Side-chain replacements in a minibinder for sigma-70 region 4

The target was region 4 of sigma-70 from Actinomyces.

Target sequence: MTAATTSSASPRAGTVRVPDVSARTGSDAAEVLNHLNTLAARQQQLQDQLSTLRDERDDLILRGLASGLSSSELAEKAQLTGARVRAIADAAADSSARERVSQAMTKLIEHEPAICTTYGALAEAVGIGSAKGVASSLATNPAVPARAGARVLLLRWANPALGGYIIPSEEPSWQTQGDDTASRLECLQAEHLVVQVTSPNGPVWLVPFDRVVADAEALGSIIS

Starting binder sequence: MSPEEYKEEARQSDLRKIDKLVARGKRDPSLRGRVEVALQDWFEIGDHLTEEDLRRFLRALRA

The predicted pose of the binder on its target:
């Protein structure tokens, strides 16, 4: 009863948790594995520090540009190329624009009654420098559903004689959420945003003017 | 900068942005239709792309 320390209750009493062969080749093997673990941890720590440093550098570059410093002076001080400084600025501008467009499109879809807008009004309302930038943002952001992108029209489609924006019938299909594709016209038809009218060249589909907000201030109120 | 130099700088800036857009559409085929519409809309919106430019970019995207 004195040995009631249950020597049999220690399954670990049998064998080492580590292969016996490795243990028999000595404390050198254990020391090697411990040192490798330490080096791996140090390497990860240095990689994390480098990532943090890069983020701080890029932030300082962006702040320097906003303060009026030249890209060539920033490149010299940061030990980067001018092209790399420009790439950092472009990536930040693209990310900010993408977020603003995505938020605006969410608000546009949620608005009642359903409405369309124009590239120019949207660009001005979200503070992007051009309608072309909006077009790029909508094309490259899969988080914006096709039905939202379809509501953004070209100013040139306006037809005062017919009372709306004529929607082309032969545009390529956009990807929808998930697997289906749909054209701009198909998306607008599904949401009842278009009407069919007679024109000199036959029937056309248009978004009536009263379903389009083409004024940037009015749009800004809707998407704020 | 002269008016001619300003126009050429704007054109080269547009061409660079469109190259990125086409590359994005080639890299991700699920965006090809969106990129194709965007190229047509750029041509209709912008002042710096020619019809020849549009055909070239559409051909590159579709290749």
């Amino acid at each position: 009863m004195t040995a009631a320390t249950t020597s049999s209750a220690s399954p670990r009493a049998g064998t080492v948790r580590v292969p016996d062969v490795s243990a028999r080749t000595g404390s050198d093997a254990a020391e090697v594995l411990n040192h490798l673990n330490t080096l791996a941890a140090r390497q990860q720590q240095l990689q994390d520090q480098l990532s943090t440093l890069r983020d701080e550098r890029d932030d300082l570059i962006l702040r320097g540009l906003a303060s009026g410093l030249s890209s060539s002076e920033l490149a010299e001080k940061a030990q980067l190329t001018g092209a790399r400084v420009r790439a950092i600025a472009d990536a930040a501008a693209d990310s900010s624009a993408r977020e603003r467009v995505s938020q605006a499109m969410t608000k546009l879809i949620e608005h009642e009654p359903a409405i369309c807008t124009t590239y120019g009004a949207l660009a001005e309302a979200v503070g992007i420098g051009s309608a072309k930038g909006v077009a790029s943002s909508l094309a490259t952001n899969p988080a914006v559903p096709a039905r939202a992108g379809a509501r953004v029209l070209l100013l040139r489609w306006a037809n005062p004689a017919l009372g709306g924006y004529i929607i082309p019938s032969e545009e390529p299909s956009w990807q929808t959420q998930g697997d289906d594709t749909a054209s701009r016209l198909e998306c607008l038809q599904a949401e009842h945003l278009v009407v069919q009218v007679t024109s000199p060249n036959g029937p056309v589909w248009l978004v009536p003017f009263d379903r389009v907000v083409a004024d940037a201030e009015a749009l800004g109120s809707i998407i704020s | 900068m002269s008016p001619e130099e300003y126009k050429e700088e704007a054109r080269q800036s547009d061409l660079r942005k469109i190259d990125k857009l086409v590359a994005r559409g080639k890299r991700d085929p699920s965006l090809r239709g969106r990129v194709e519409v965007a190229l047509q809309d750029w041509f209709e919106i912008g002042d710096h792309l020619t019809e020849e430019d549009l055909r070239r970019f559409l051909r590159a995207l579709r290749a």

All structures and binding outcomes described here came from prediction, not from measurement.

The first step introduced R24F+L31Y+I45M into the binder. Arg24 and Leu31 had rested against target Thr140, and Ile45 against target Tyr119, Ala131, Lys132 and Leu154. The set was predicted to enhance affinity and became the working design. Phe24 and Met45 kept their predecessors' partners, while Tyr31 also reached target Pro142. Aromatic rings may have covered the threonine and proline better, and flexible methionine may have suited its largely nonpolar site, but their contributions could not be separated.

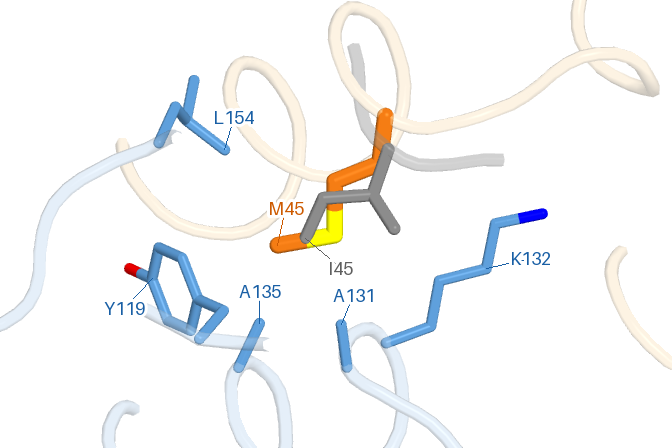
I45M beside target Tyr119, Ala131, Lys132 and Leu154, with the old side chain gray, the new one orange and target residues blue. Each close-up shows one of several predicted models, with close polar atoms joined by dashes; the text counts only contacts that most of the models share.

The next step tried F24Y+S30L+E36M. Phe24 had lain against target Thr140, Ser30 had grazed target Gln175 and Thr176, and Glu36 had touched target Pro172. In prediction, the variant fell far short of the working design and was discarded. No reliable binding arrangement emerged, so it remained unclear whether the added hydroxyl or either new hydrophobic side chain was responsible.

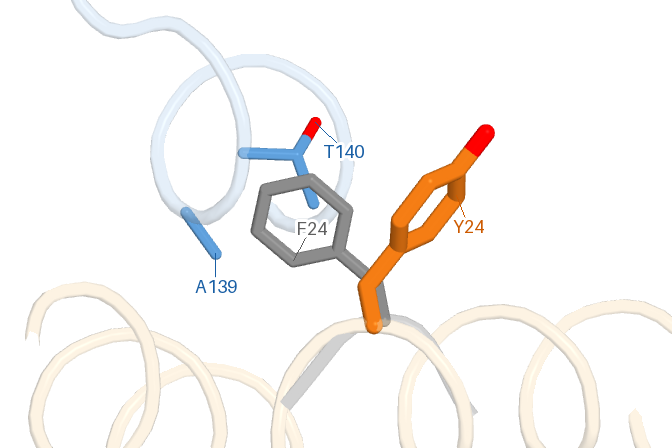
F24Y overlaid on the earlier pose, near target Ala139 and Thr140.

In L21F+S30L+H48L, the old residues had only marginal contacts: Leu21 with target Ser136, Ala139 and Thr140, Ser30 with target Gln175 and Thr176, and His48 with target Lys132. Here predicted binding dropped, and the set was rejected. Yet Phe21 packed against all three of its target neighbours, Leu30 against Gln175 and Leu48 against Lys132, while binder Trp42 settled onto target Ser136. These added contacts did not explain the loss.

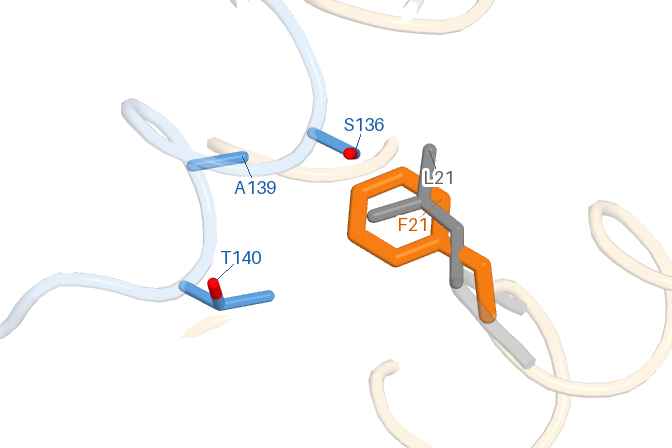
L21F beside target Ser136, Ala139 and Thr140.

S30L+V37K+M45E altered the lightly engaged Ser30 and two residues of the binder's second helix: Val37, against target Pro172 and Trp174, and Met45, in the site around target Tyr119 and Leu154. This binder was expected to bind far less avidly than the working design and was dropped. It could not be placed with confidence. Two charges had entered largely nonpolar surroundings, where shedding their bound water was probably costly.

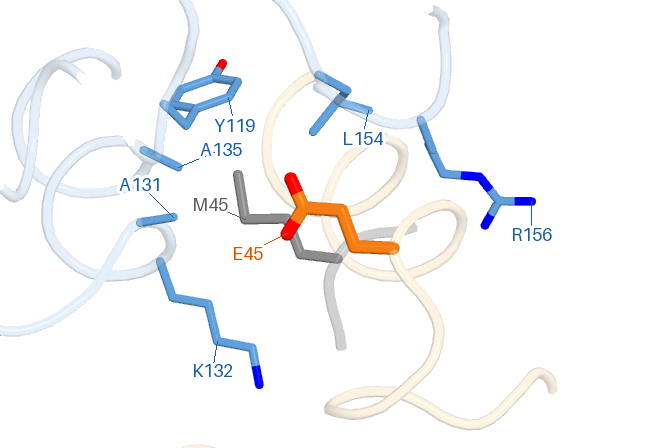
M45E overlaid on the earlier pose, among target Tyr119, Ala131, Lys132 and Leu154.

D41S+E44A+M45Q followed. Asp41 had hydrogen-bonded to target Tyr119, touched Leu154 and formed a salt bridge with Arg184, though near the like-charged Glu171. Glu44 had contacted target Leu154, Arg156 and Trp157, and Met45 had occupied its nonpolar site. As a result of these replacements, predicted affinity was lost, and they were not kept. Ser41 hardly reached the target, and Gln45 no longer packed on target Tyr119 or Lys132. Ala44 retained a backbone hydrogen bond to target Arg156 but lost the bond to Trp157. Shorter or more polar side chains apparently left this patch poorly covered.

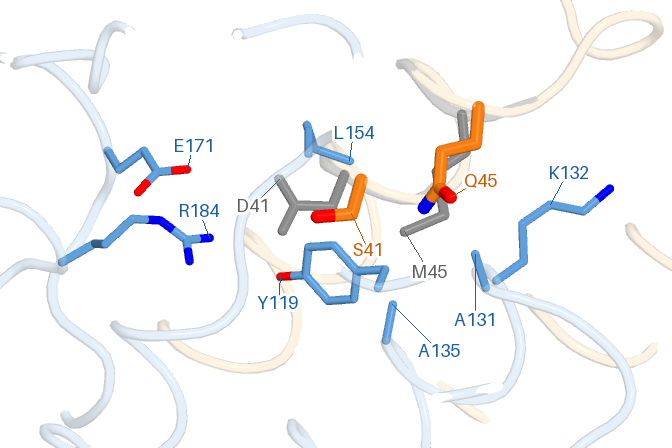
M45Q and D41S near target Tyr119, Lys132, Leu154 and Arg184.

The next set was D14Y+S30T+R34E. Asp14 had formed a salt bridge with target Lys132, and Ser30 had skimmed the surface. Arg34 had hydrogen-bonded to the target backbone at Leu138, Asn141 and Val144, while resting on Ala139, Trp174 and Thr176. The set was classed as strongly affinity-reducing in prediction and was abandoned. No dependable complex was obtained. Glutamate cannot donate hydrogen bonds to backbone carbonyls as arginine does, making R34E a likely cause, although the Asp14 salt bridge was removed too.

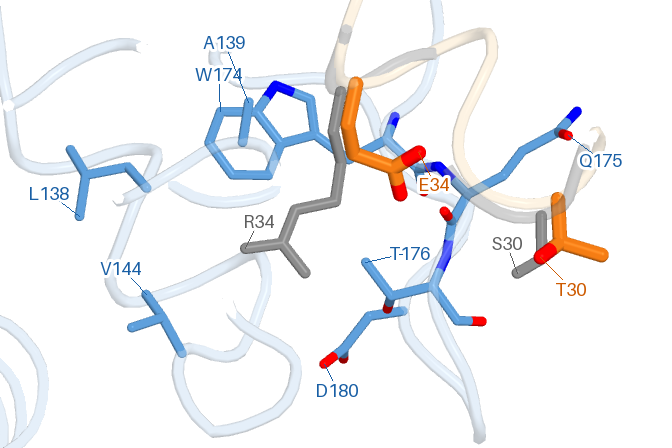
R34E and S30T overlaid on the earlier pose, near target Leu138, Val144, Trp174 and Thr176.

D14N+L21R+E36K replaced the partner of target Lys132, the leucine bordering target Ser136, Ala139 and Thr140, and the glutamate on target Pro172. The variant ranked far below the working design in predicted binding and was set aside. Its position on the target was uncertain. Every replacement made the binder more positive, and losing the salt bridge or bringing arginine near target Lys132 may have been unfavorable.

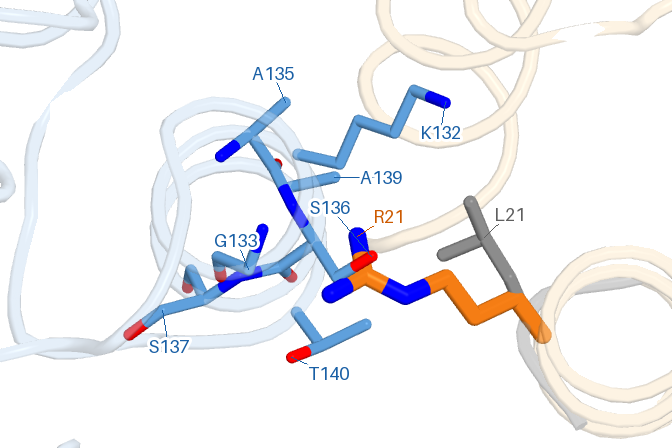
L21R overlaid on the earlier pose, near target Lys132, Ser136, Ala139 and Thr140.

In P29A+S30V+D41F, loop residues Pro29 and Ser30 had brushed target Gln175, and Asp41 had bonded to target Tyr119 and Arg184. Here modelled binding weakened, so the working design stood. Both new loop residues made backbone hydrogen bonds with target Thr176, and Phe41 packed on target Tyr119, Ala135 and Leu154 without aspartate's polar bonds. Meanwhile binder Tyr31, Glu36 and Val37 lost contact with target Thr140, Pro172 and Trp174, respectively. The altered loop or the rigid ring may have shifted the binder, trading established contacts for poorer ones.

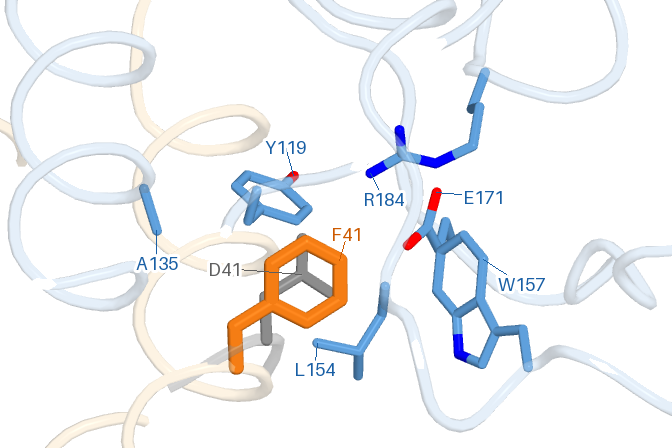
D41F beside target Tyr119, Ala135, Leu154 and Arg184.

Y31I+G33H+V37M changed the tyrosine on target Thr140 and Pro142, the glycine facing target Pro172, Ser173 and Trp174, and the valine on Pro172 and Trp174. This binder was expected to hold the target much less tightly than the working design and was rejected. Ile31 kept only target Thr140, His33 met target Thr181, and Met37 turned to target Arg184. Binder Arg34 also lost its packing on target Trp174. Added bulk at positions 33 and 37 plausibly disturbed the close fit against this target loop.

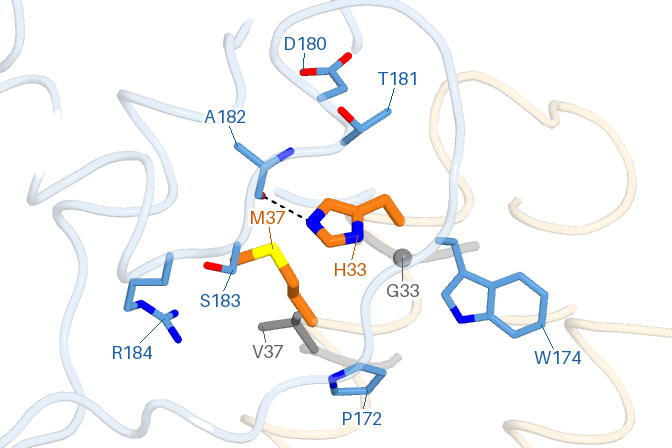
G33H and V37M near target Pro172, Trp174, Thr181 and Arg184.

Next came W42L+E44Y. Trp42 had lain along target Lys132 and hydrogen-bonded to its backbone, while Glu44 had packed on target Leu154 and bonded to Arg156 and Trp157. With these replacements much of the predicted affinity was lost, and neither was retained. No credible placement was found. Leucine lacks tryptophan's broad face and ring NH, which could account for the loss, though tyrosine may also have crowded its site.

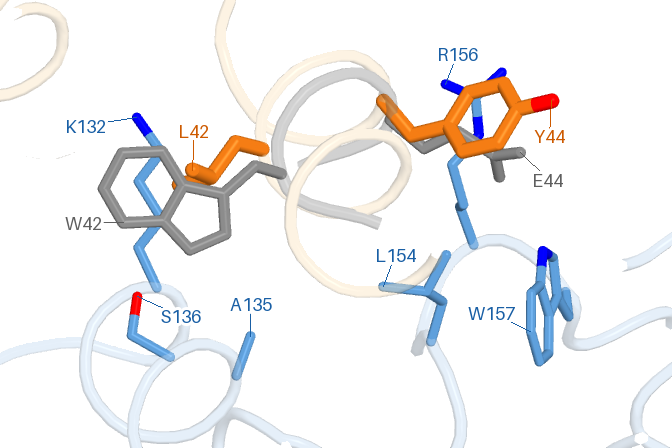
E44Y and W42L overlaid on the earlier pose, near target Lys132, Ser136, Arg156 and Trp157.

F24L+E44D+M45P involved Phe24 on target Thr140 and the neighbours Glu44 and Met45, both against target Leu154. The prediction classed the set as sharply affinity-reducing, and it went no further. The complex could not be modelled reliably. Proline lacks a backbone NH and probably distorted the end of the second helix, while the smaller leucine and aspartate may have fallen short of their partners.

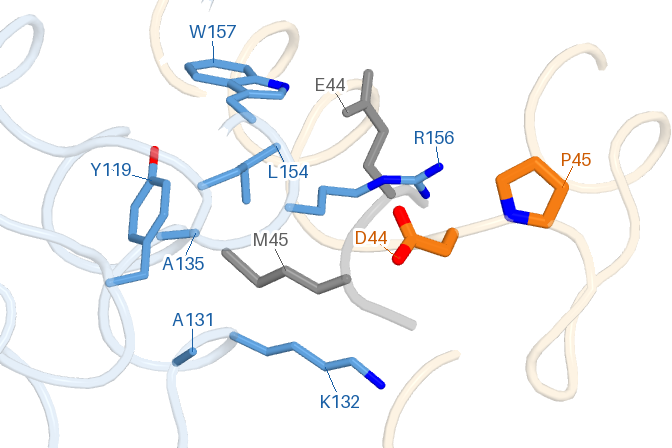
M45P and E44D overlaid on the earlier pose, near target Tyr119, Lys132, Leu154 and Arg156.

In F24T+S30L+Q40L, Phe24 had covered target Thr140, Ser30 had grazed target Gln175 and Thr176, and Gln40 had just reached target Glu171 and Pro172. The variant was predicted to underperform the working design by a wide margin and was discarded. Leu40 packed on target Pro172, but Leu30 stayed peripheral and Thr24 scarcely met target Thr140. Losing the aromatic cover there was a plausible cause, although Leu30 had also appeared only in weaker variants.

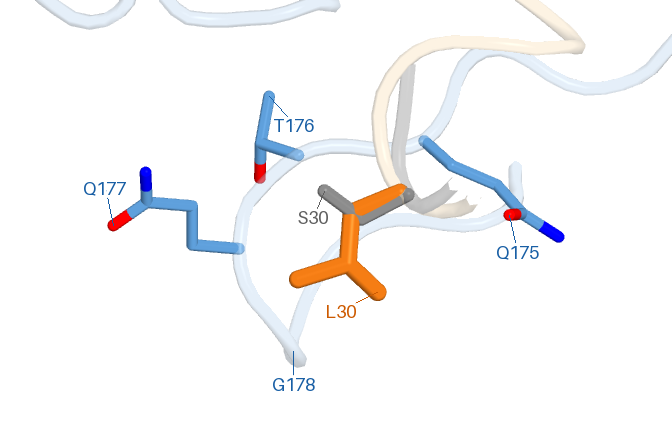
S30L near target Gln175, Thr176, Gln177 and Gly178.

P3E+L58I changed residues in the binder's first and third helices, neither in steady contact with the target. Here predicted binding rose, and the variant became the working design. The new residues also stayed off the interface. Binder Arg34 gained a backbone-to-backbone hydrogen bond with target Trp174, while Val37 lost its packing there. The contacts offered no clear explanation, and any benefit presumably acted through the binder's own fold.

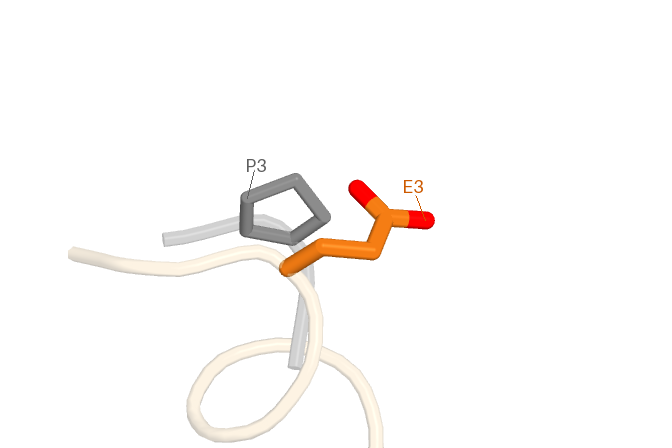
P3E, with no target residue close enough to be drawn.

R16A+D41M+G46S replaced Arg16 and Gly46, which had no steady target partners, and Asp41, bonded to target Tyr119 and Arg184 near Glu171. This binder was expected to bind more avidly than the working design and took its place. Met41 packed on target Tyr119, Leu154 and Trp157, Ser46 grazed target Lys132, and Ala16 made no lasting contact. Binder Glu44 exchanged its hydrogen bond to target Trp157 for a salt bridge with Arg156, and Arg34 lost its recent bond to target Trp174. Methionine may have relieved repulsion from Glu171 while offering more reach than serine and more flexibility than phenylalanine, though it was never tested alone.

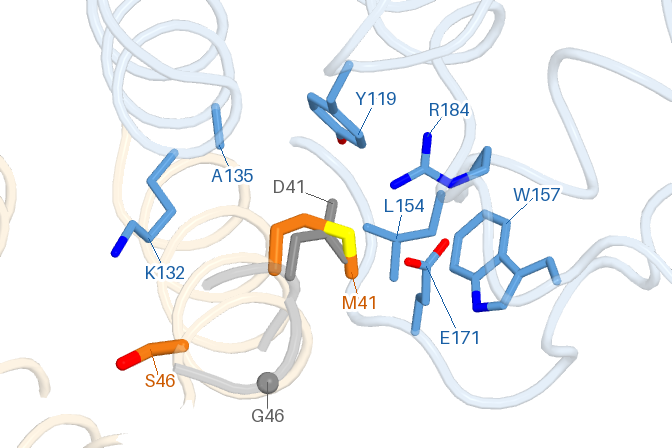
D41M and G46S near target Tyr119, Lys132, Leu154 and Trp157.

In L21V+Y31H+V37P, Leu21 had bordered target Ser136 and Thr140, Tyr31 had covered target Thr140 and Pro142, and Val37 had rested on target Pro172 and Trp174. As a result of this set, computed affinity fell steeply, and the working design was kept. No convincing bound arrangement emerged. Proline probably disrupted the second helix, and the smaller histidine may have covered target Pro142 less well.

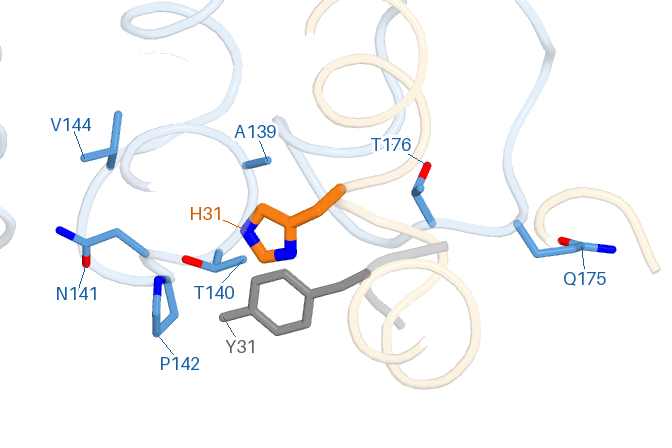
Y31H overlaid on the earlier pose, near target Thr140, Asn141 and Pro142.

S30Q+E36R+V37L changed Ser30, at the edge of target Thr176, and Glu36 and Val37, both on target Pro172. The set was predicted to be roughly affinity-neutral and was not adopted. Gln30 remained marginal, Arg36 kept target Pro172, and Leu37 added target Glu171 to valine's contacts. Binder Arg34 regained its backbone bond to target Trp174, but Tyr31 left target Thr140. Position 36 apparently tolerated either charge, and position 37 a slightly larger branched side chain.

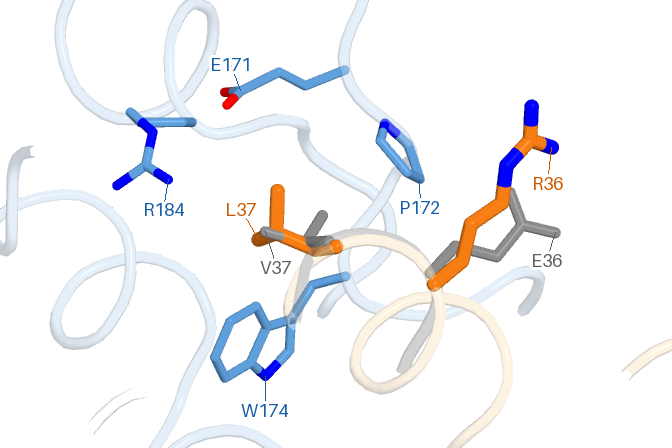
V37L and E36R beside target Glu171, Pro172 and Trp174.

In R32Q+G33Y+S46K, Arg32 had lacked a steady partner, Gly33 had faced target Pro172, Ser173 and Trp174, and Ser46 had brushed target Lys132. The variant trailed the working design badly in predicted binding and was dropped. Gln32 just reached target Gln175, Lys46 made no lasting contact, and Tyr33 packed on target Ser173 and Thr181. As with histidine earlier, a ring in place of glycine may have obstructed close approach.

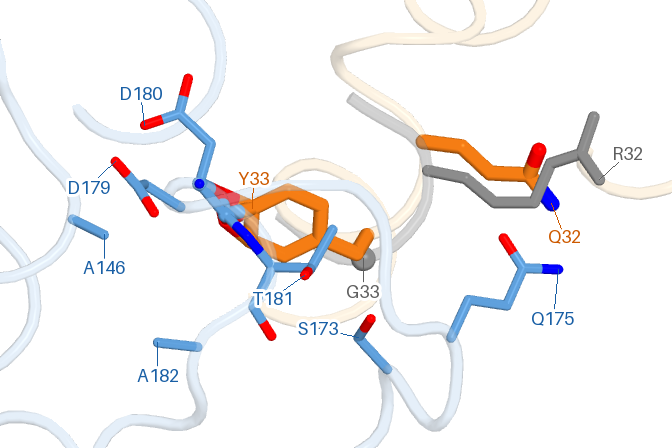
G33Y and R32Q near target Ser173, Gln175 and Thr181.

The best design therefore carried P3E+R16A+R24F+L31Y+D41M+I45M+G46S+L58I. It was predicted to bind far better than the starting binder, with a confidently modelled interface.

Final binder sequence: MSEEEYKEEARQSDLAKIDKLVAFGKRDPSYRGRVEVALQMWFEMSDHLTEEDLRRFIRALRA

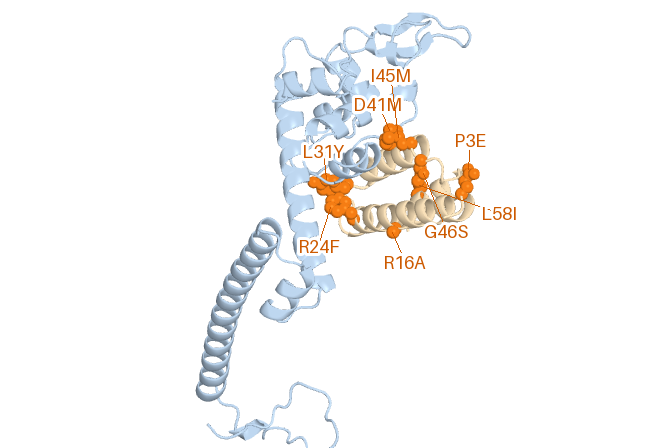
The final complex, with the target pale blue, the binder pale orange and side chains that differ from the start as orange spheres.

Overall, the predictions favored an interface carried by the binder's second helix, although combined replacements left individual preferences as inferences. Flexible, nonpolar methionines at positions 41 and 45 suited the patch around target Tyr119 and Leu154. Arg34 supplied hydrogen bonds to the target backbone at Leu138, Asn141 and Val144, and a branched aliphatic residue at 37 fitted target Pro172 and Trp174. Trp42 bonded to target Lys132 and Ser136, while acidic Asp14 and Glu44 paired with target Lys132 and Arg156. Phe24 and Tyr31 gave aromatic cover over target Thr140, the tyrosine extending to Pro142.

The predictions disfavored sets that put proline in the second helix, a ring at 33, lysine at 37 or a polar residue at 45, as well as those that removed Asp14, Arg34 or Trp42 or shrank the rings at 24 and 31. Extra contacts at the rim, around positions 21, 30 and 48, brought no predicted gain in the combinations tried.